# Review of a minibinder against an FCD domain-containing protein

The starting design was a 94-residue minibinder that lay against its target, an FCD domain-containing protein from Alphaproteobacteria, using two helices and the loop between them. All structures and effects described here are a model's predictions, plausible but unmeasured.

Target sequence: MMHDDAIGLLLQAGQPAAGTQVSAVQFAPVDRSTLQNQIYDQLRDAVMGGMFRPGTPITIRAVAQALGTSPMPARSALQRLEIAGALVARGGKRTLVIPEMSQAEYQEMLDIGVLLEGYAAFRACSHITAEEAAIMRASCTGMAAAAEDYDRDCYVTENWTFHSTLYAASRQPTLMKFIEMRWLRIGPYVRQMMPDRESLIESMPIHWAVLDAIDRRDGEAARQAIVADLRDCAETLMPRLGPA

Starting binder sequence: EETEDERLYRLYKKQFENDWKEAKKFAKEVKNDTSITEEDKKELREVLALLAAYFARQYKNFKDRFGDFDDFDFDRFFDDFDDFFDDEDDDDDD

Predicted complex (target, then binder):
């Protein structure tokens, strides 16, 4: 194991049960698709949650070591991530990396997000449970504390929990799938959307506005707050991306 | 038992087919959603066109990797998508 491997540490930090205590309960009839799905889901969640930076190489060996599995299901999971657009081959097809985005590619993702995530927020207001709202409030509180401490790692993780809980409350799994397709591309960039402590702090009123809209069941207010959040992030990120 | 290439082909094709089926389902749900303005529905049509372009790129990558394992009908894929919002050809054959 490489001691300075941030990927391995992030994967363990993002997986509360590395499969040690619950593995025996999970081992009813086993096939490769079940294990590959579990690895895929964990890596996918890590990408959307911003645990990897753009350009980061992800190898079969590193994944197998981090998750305590053999190379074959790790290889299968990585190929699914490549198919999903979360990884691209660099230097031919030998190394899979978190893709980098141009300004034009990010503008495309922004246009999709404004409509789909705005719609999801609108619909979430009529369906969100008290438990989901409590998760969002706890995440927002964690983001505010992370902003005060300039803890971007914590902020990025709490940010995805906040947004994903909201969008899941739309009760449209197909919509959520397409939103996640977008977050596979933009999740690694959330740190760059918040380049300094002031950016983190300035982001908080919009997130509290989302919660206020949820508390009032005001779908249009929730939509507008999410759209404003996406556009503010774009104003910060766009100048930092390459023009191609 | 299937080879690794045959298994990956099957998974990749299944993902493309499921994603397209889900995109059509979502488009129909949006079309029927009375809580969305007609202007928002027009904008969602443009987003669905962007998603179709994304799926076309994924299909090209799939064919570049695996070759022509079958004759997936790409023209039908896009014709089905365009017909979802066409007033004259609103067909419920899904």
């Amino acid at each position: 194991m490489m001691h300075d491997d941030a990927i391995g540490l992030l994967l363990q930090a993002g997986q509360p049960a590395a499969g040690t205590q619950v593995s025996a309960v999970q081992f009813a009839p086993v096939d490769r698709s079940t294990l590959q799905n579990q690895i895929y889901d964990q890596l996918r969640d890590a990408v959307m949650g911003g645990m990897f930076r753009p350009g980061t190489p992800i190898t079969i060996r590193a994944v197998a070591q981090a998750l305590g599995t053999s190379p074959m299901p790790a290889r299968s999971a990585l190929q699914r991530l490549e198919i999903a657009g979360a990884l691209v081959a660099r230097g031919g097809k030998r190394t899979l990396v978190i893709p980098e985005m141009s300004q034009a590619e990010y503008q495309e993702m922004l246009d999709i997000g404004v409509l789909l995530e705005g719609y999801a927020a609108f619909r979430a207001c009529s369906h969100i449970t008290a438990e989901e709202a409590a998760i969002m409030r706890a995440s927002c509180t964690g983001m505010a504390a992370a902003a005060e401490d300039y803890d971007r790692d914590c902020y990025v993780t709490e940010n995805w929990t906040f947004h994903s809980t909201l969008y899941a409350a739309s009760r449209q799994p197909t919509l959520m799938k397409f939103i996640e397709m977008r977050w596979l591309r933009i999740g690694p960039y959330v740190r760059q959307m918040m380049p300094d402590r002031e950016s983190l702090i300035e982001s908080m009123p919009i997130h509290w506005a989302v919660l206020d809209a949820i508390d009032r069941r005001d779908g249009e207010a929730a939509r507008q707050a999410i759209v404003a959040d996406l556009r503010d992030c774009a104003e910060t990120l766009m100048p930092r991306l390459g023009p191609a | 038992e299937e080879t690794e290439d045959e298994r990956l082909y099957r998974l990749y094709k299944k993902q493309f087919e499921n994603d397209w089926k889900e995109a059509k389902k979502f488009a129909k749900e949006v079309k029927n959603d009375t809580s969305i303005t007609e202007e928002d529905k027009k904008e969602l049509r443009e987003v669905l066109a962007l998603l179709a372009a994304y799926f076309a790129r994924q299909y090209k990558n799939f064919k570049d990797r695996f070759g022509d394992f079958d004759d997936f009908d790409f023209d039908r894929f896009f014709d089905d998508f365009d017909d979802f919002f066409d007033d004259e050809d609103d067909d419920d054959d899904d």

The binder's first helix ran from target R75, Q79 and I83 to a largely hydrophobic surface, where binder F26 sat among target L116, Y119, T174, L175 and F178. In the loop, binder D33 and I36 met target Y119. The second helix laid V47, L50, L51, Y54 and F55 along a strip formed by target I112, L115, L116, F178 and M181. Salt bridges ringed this interface.

Each mutant was compared with the parent, meaning the best design at that point. All mutations are in the binder.

## 1. L44I

L44I left predicted affinity about unchanged. In the second helix, L44 had only grazed target L115 and L116, whereas isoleucine rested against target Y119. Binder V30 and I36 gained contacts with target Y119 and F122, respectively, and binder R7 lost its hydrogen bond to target S76. Either hydrophobic isomer seemed to suit the site, and the starting design remained the parent.

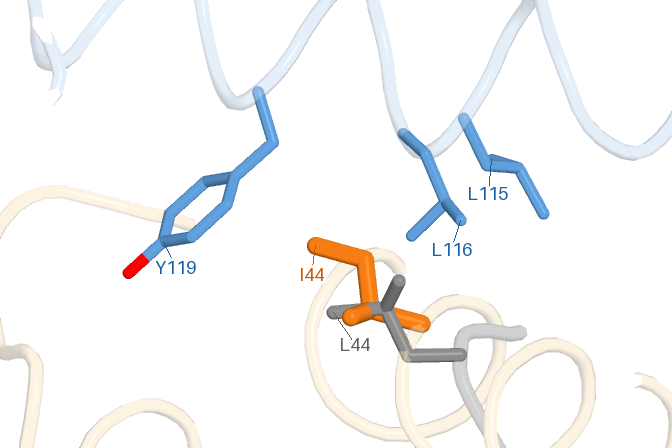
L44I beside target L115, L116 and Y119, with the old side chain in gray, the new one in orange and target residues in blue. In every panel, a dashed line is a polar contact in that particular model; the discussion ignores those that don't recur across predictions.

## 2. I36L

The outcome of I36L was no real change in predicted binding. Both side chains at this loop position lay against target Y119, and the binder's R7 again lost its bond to target S76. The tyrosine ring apparently accepted an aliphatic partner with either branching pattern. The mutation was not kept.

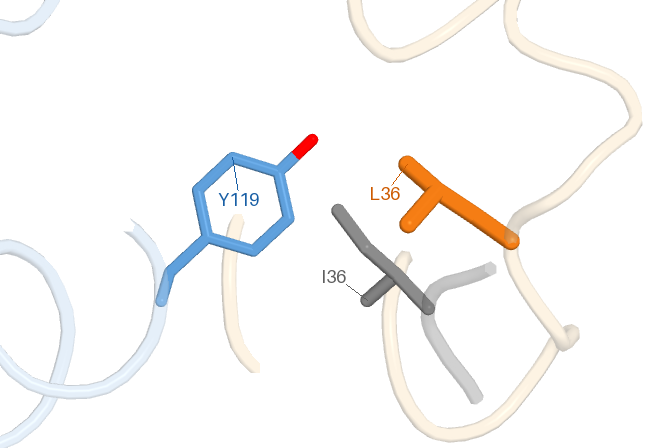
I36L next to target Y119.

## 3. Y12L and L44M

When Y12L and L44M were modeled together, the complex was destabilized. In the parent, Y12 in the first helix had covered target I83, and L44 had brushed target L115 and L116. The mutant could not be placed reliably on the target, so its contacts offered no explanation. Neither mutation could be blamed individually, and both were dropped.

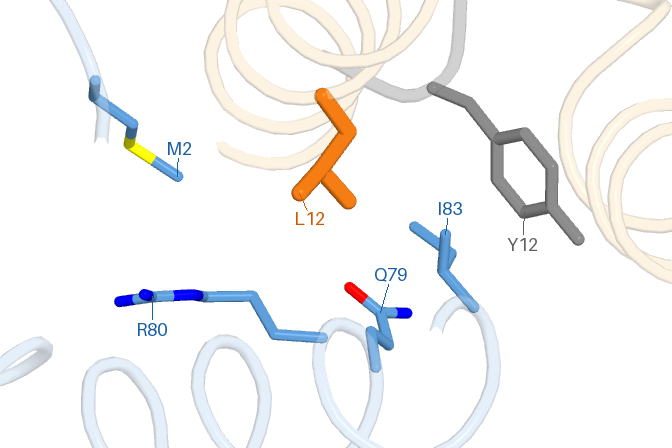
Y12L with target M2, Q79, R80 and I83.

## 4. D19N

D19N was likely an improvement. The aspartate in the first helix had formed a salt bridge with target K177, while the neutral asparagine only skimmed target F178 and M181. Contacts with target T174 passed from binder E22 and F26 to K25, which leaned on it, and E29, which hydrogen-bonded to it. Binder I36 also reached target F122, and binder R7 released target S76.

An exposed salt bridge can be worth little, and removing a charge beside hydrophobic residues may have helped the helix settle. This mutant became the parent.

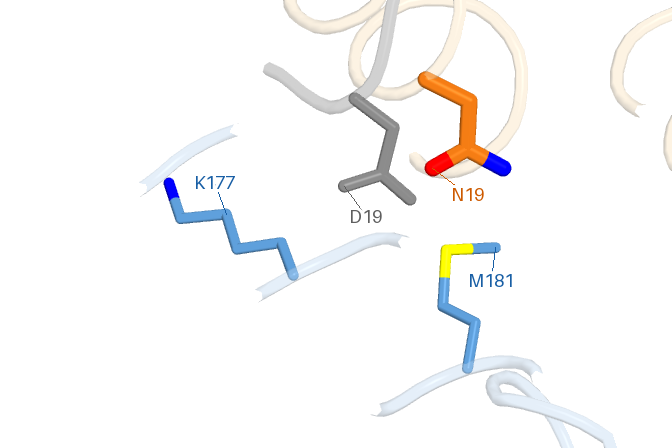
D19N with target K177 and M181.

## 5. E4K

E4K lowered predicted affinity. Near the start of the first helix, E4 had hydrogen-bonded to target Q79. The lysine instead brought a positive charge close to target R75 and R94, making repulsion the probable cause. Target T174 also reverted from binder K25 and E29 to E22 and F26. The parent kept its glutamate.

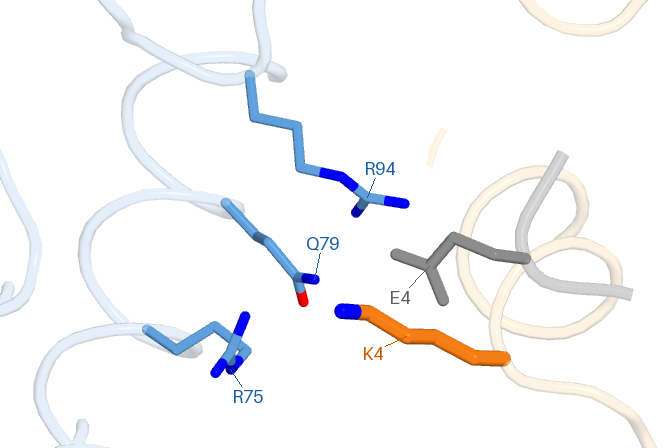
E4K among target R75, Q79 and R94.

## 6. L8V and V47I

The outcome of L8V with V47I was a large predicted loss of binding. Valine at position 8 preserved the leucine's contact with target Q79. In the second helix, V47 had nestled among target I112, L115 and L116, but isoleucine no longer reached I112. Binder K25 and E29 gave up target T174 to F26, and binder I36 left target F122.

The extra carbon at position 47 may have disturbed a snug fit, although valine's weaker helix propensity at position 8 could also have mattered. Neither mutation was carried forward.

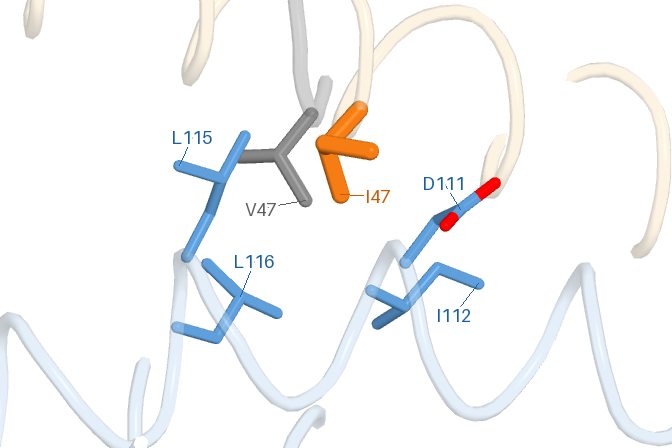
V47I against target D111, I112, L115 and L116.

## 7. E29T and V30W

When E29T and V30W were modeled, the complex was strongly destabilized. Late in the first helix, E29 had hydrogen-bonded to target T174, but the shorter threonine found no stable partner. Tryptophan at position 30 touched target Y119, as valine had, while binder L44 lost its contact with that ring. Binder E22 and F26 replaced K25 at target T174.

The lost hydrogen bond, crowding around target Y119, or both could have been responsible. The parent stayed as it was.

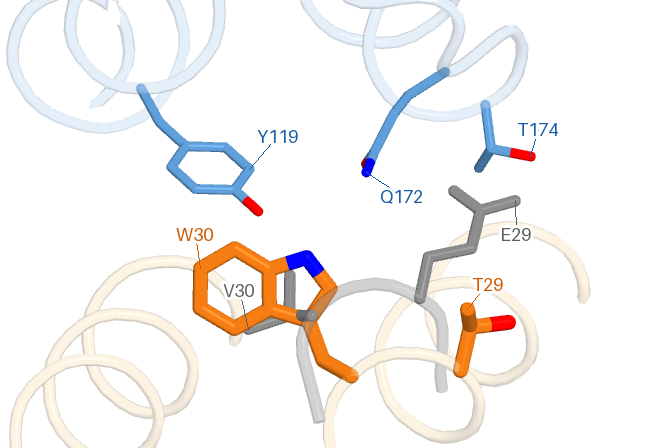
V30W and E29T with target Y119, Q172 and T174.

## 8. R57Q

R57Q was likely a major setback. R57, in the second helix, had formed a salt bridge with target E108, and the shorter, uncharged glutamine made no lasting contact. Farther away, binder F26 slipped off target L116 and onto T174, which lost its contacts with binder K25 and E29.

As this mutation was made alone, it suggested that the charge pair helped position the whole interface, unlike the one removed by D19N. The arginine was retained.

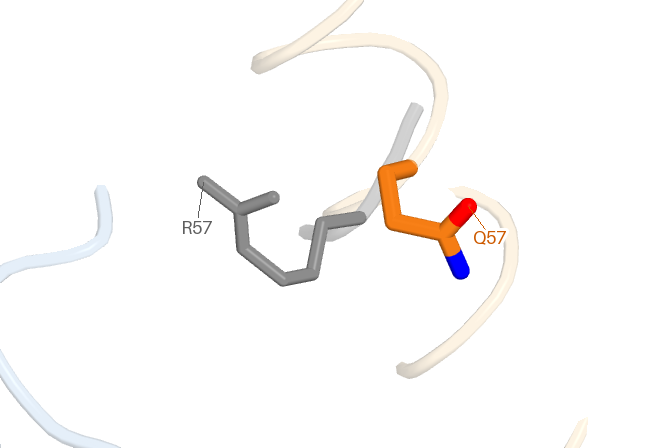
R57Q, with the old binder laid onto the new pose and no target residue close enough to be drawn.

## 9. E29Y and F55T

Together, E29Y and F55T reduced predicted affinity. Tyrosine at position 29 traded the glutamate's bond to target T174 for hydrogen bonds to target R123 and Q172, also resting against the latter. F55, in the second helix, had covered target F178 and M181, whereas threonine made no steady contact. Binder E22 and S35 gained hydrogen bonds, but binder K25 left target T174 and binder Y54 left target E108.

The new polar contacts may have been too little to pay for uncovering a hydrophobic patch, though the two mutations were not separated. Both were discarded.

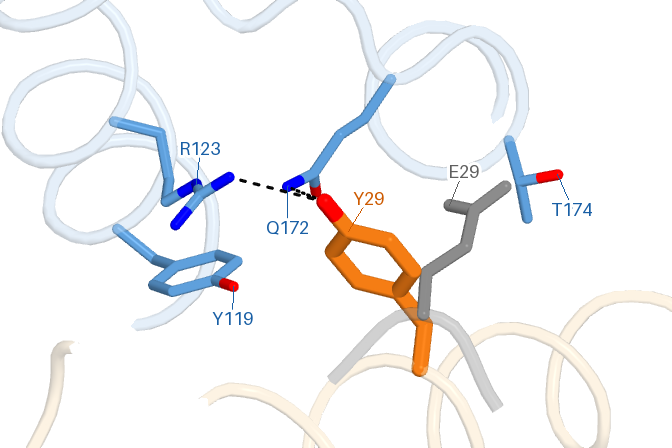
E29Y with target Y119, R123, Q172 and T174.

## 10. A23L

The outcome of A23L was a predicted gain in binding. The alanine in the parent's first helix had scarcely reached target F178, while leucine sat firmly against the ring. No other contacts changed, so the longer side chain probably filled spare room and buried more hydrophobic surface. This mutant, carrying D19N and A23L, became the parent.

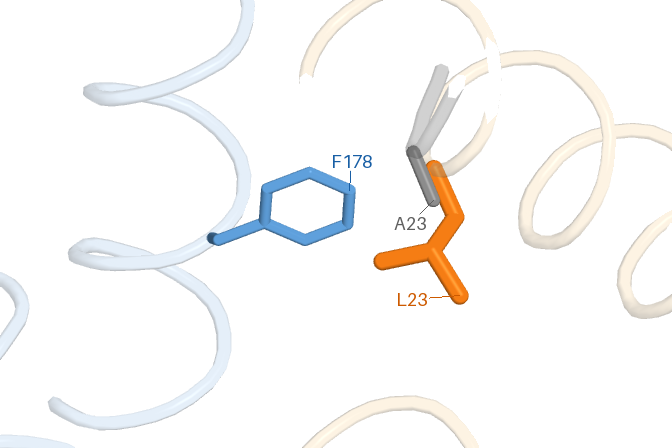
A23L beside target F178.

## 11. Y54H and F55L

Modeling Y54H with F55L gave a less stable complex. Y54 had lain against target E108, M109 and M181 and hydrogen-bonded to target R185, but histidine kept only the methionine contacts. Leucine at position 55 still touched target M181 but lost the phenylalanine's contact with target F178.

Both smaller side chains covered less of the target, which plausibly explained the result without showing which mattered more. The parent's aromatic pair was kept.

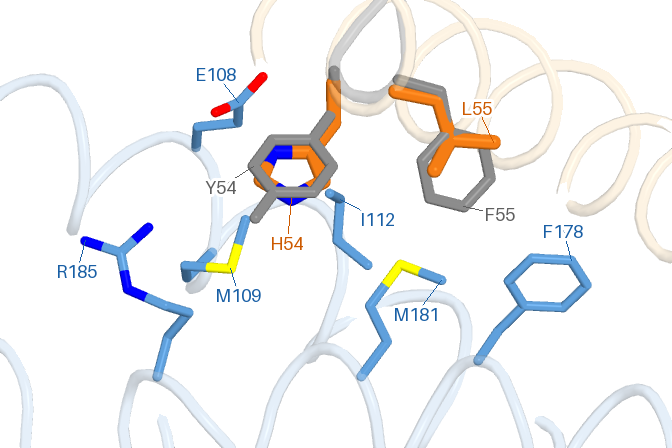
Y54H and F55L with target E108, M109, I112, F178, M181 and R185.

## 12. Y12K and R57Q

Y12K combined with R57Q was likely a setback. Lysine preserved the tyrosine's contact with target I83 and hydrogen-bonded to that residue's backbone, as did binder Q15. Glutamine at position 57 again gave up the salt bridge to target E108, and binder F26 again replaced K25 and E29 at target T174.

R57Q was the likelier cause, given its effect alone. The loss was smaller this time, but the parent now included A23L, so Y12K could not be credited with the difference. Neither mutation was adopted.

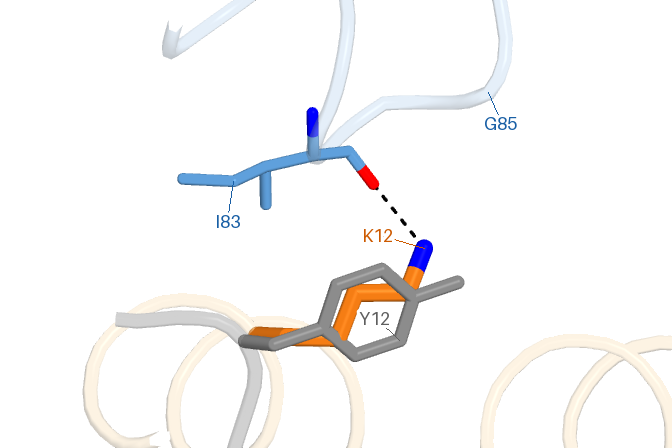
Y12K with target I83 and G85.

## 13. D33Y

D33Y sharply lowered predicted affinity. The loop aspartate had hydrogen-bonded to target Y119 and formed a salt bridge with target R123. Tyrosine merely lay against R123, and binder F26 took the place of K25 at target T174. A compact carboxylate able to engage both target side chains appeared to anchor the loop in a way the bulky, neutral ring could not. D33 stayed.

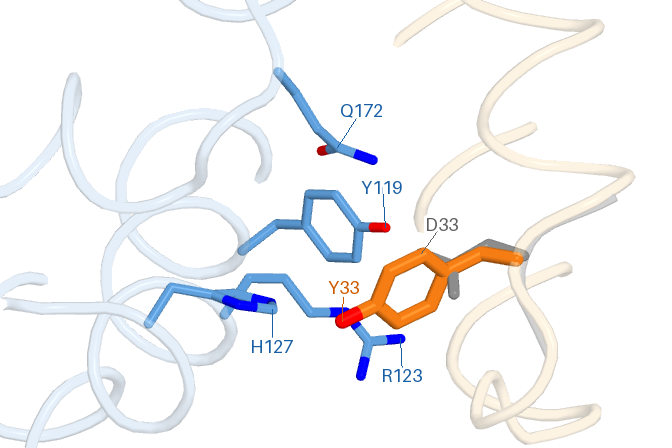
D33Y with target Y119, R123, H127 and Q172.

## 14. E43Q

The outcome of E43Q was essentially unchanged predicted binding. In the second helix, glutamate and glutamine both rested against target L115. That contact presumably came from the aliphatic stem they share, leaving the charge with little role. The parent was not replaced.

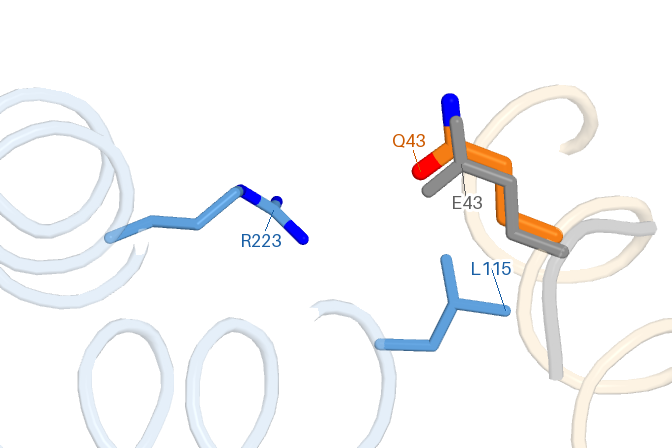
E43Q with target L115 and R223.

## 15. L48F and A52L

When L48F and A52L were modeled, the complex was stabilized. Neither of these second-helix positions made steady contact with the target before or after, so the interface contacts did not explain the gain. Larger hydrophobic side chains may have filled space within the binder and steadied its helices, but this was conjecture, and neither mutation was tried alone. Both passed into the new parent.

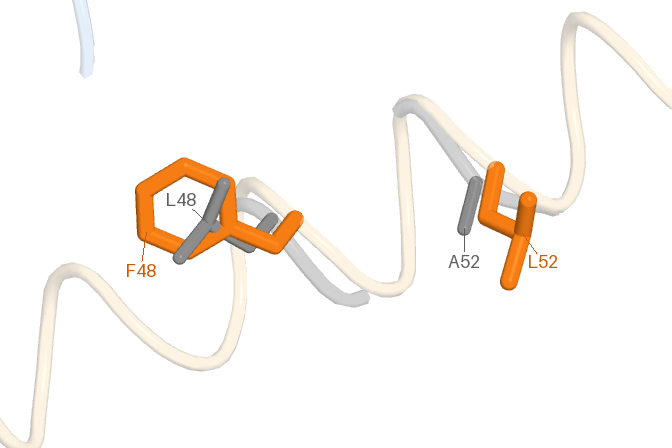
L48F and A52L, with no target residue close enough to be drawn.

## 16. F26Q and Q58A

F26Q with Q58A was likely a severe setback. F26 had been seated among target L116, Y119, L175 and F178, while Q58 in the second helix had only a glancing contact with target R185. The model found no dependable placement for the mutant, so its new contacts were unknown.

Putting a polar amide into that hydrophobic pocket was the more plausible cause, though a contribution from Q58A could not be excluded. Both mutations were rejected.

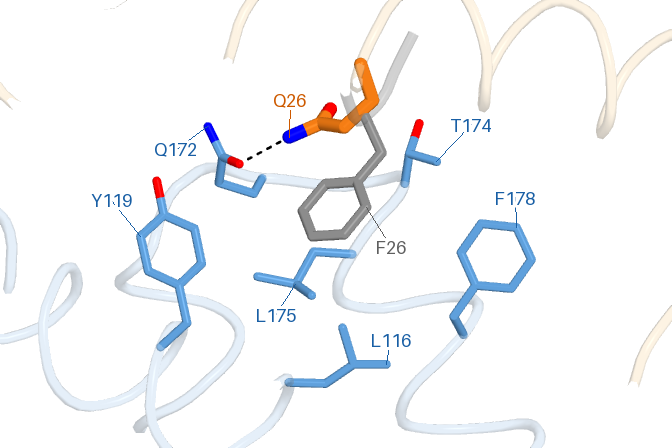
F26Q with target L116, Y119, Q172, T174, L175 and F178.

## The final design

The best design was mutant 15, which carried D19N, A23L, L48F and A52L. It was predicted to bind far better than the starting design, and its interface was modeled with confidence.

Final binder sequence: EETEDERLYRLYKKQFENNWKELKKFAKEVKNDTSITEEDKKELREVFALLLAYFARQYKNFKDRFGDFDDFDFDRFFDDFDDFFDDEDDDDDD

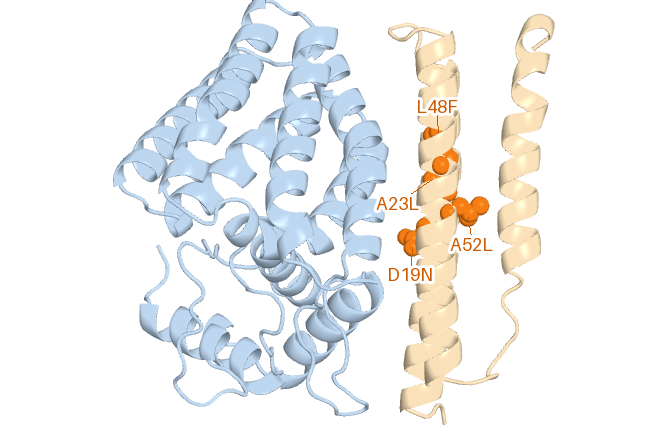
The final complex, with the target in pale blue, the binder in pale orange and the side chains that differ from the start as orange spheres.

## What the predictions favor for this target

The predictions favored close hydrophobic coverage of target I112, L115, L116, Y119, L175, F178 and M181. The binder supplied this with phenylalanine at 26, leucine at 23, valine at 47, leucines at 50 and 51, and large aromatics at 54 and 55. Mutants that made 26 polar, enlarged 30 or 47, or shrank 54 and 55 fared worse, although each involved paired mutations. Away from the interface, phenylalanine at 48 and leucine at 52 were favored together.

Around that core, the model preferred arginine at binder position 57 for target E108, aspartate at 33 for target Y119 and R123, and glutamate at 4 near target R75 and Q79. Contact of binder K25 and E29 with target T174 accompanied the better designs, though it may have been a sign of good seating more than its cause. Binder positions 36, 43 and 44 tolerated conservative swaps, and neutral asparagine was preferred to aspartate at 19 despite the lost salt bridge.

The changes that the predictions argued most directly against were removing the charge at binder position 57, replacing the aspartate at 33 with a bulky neutral ring, and placing a positive charge near target R75 and R94.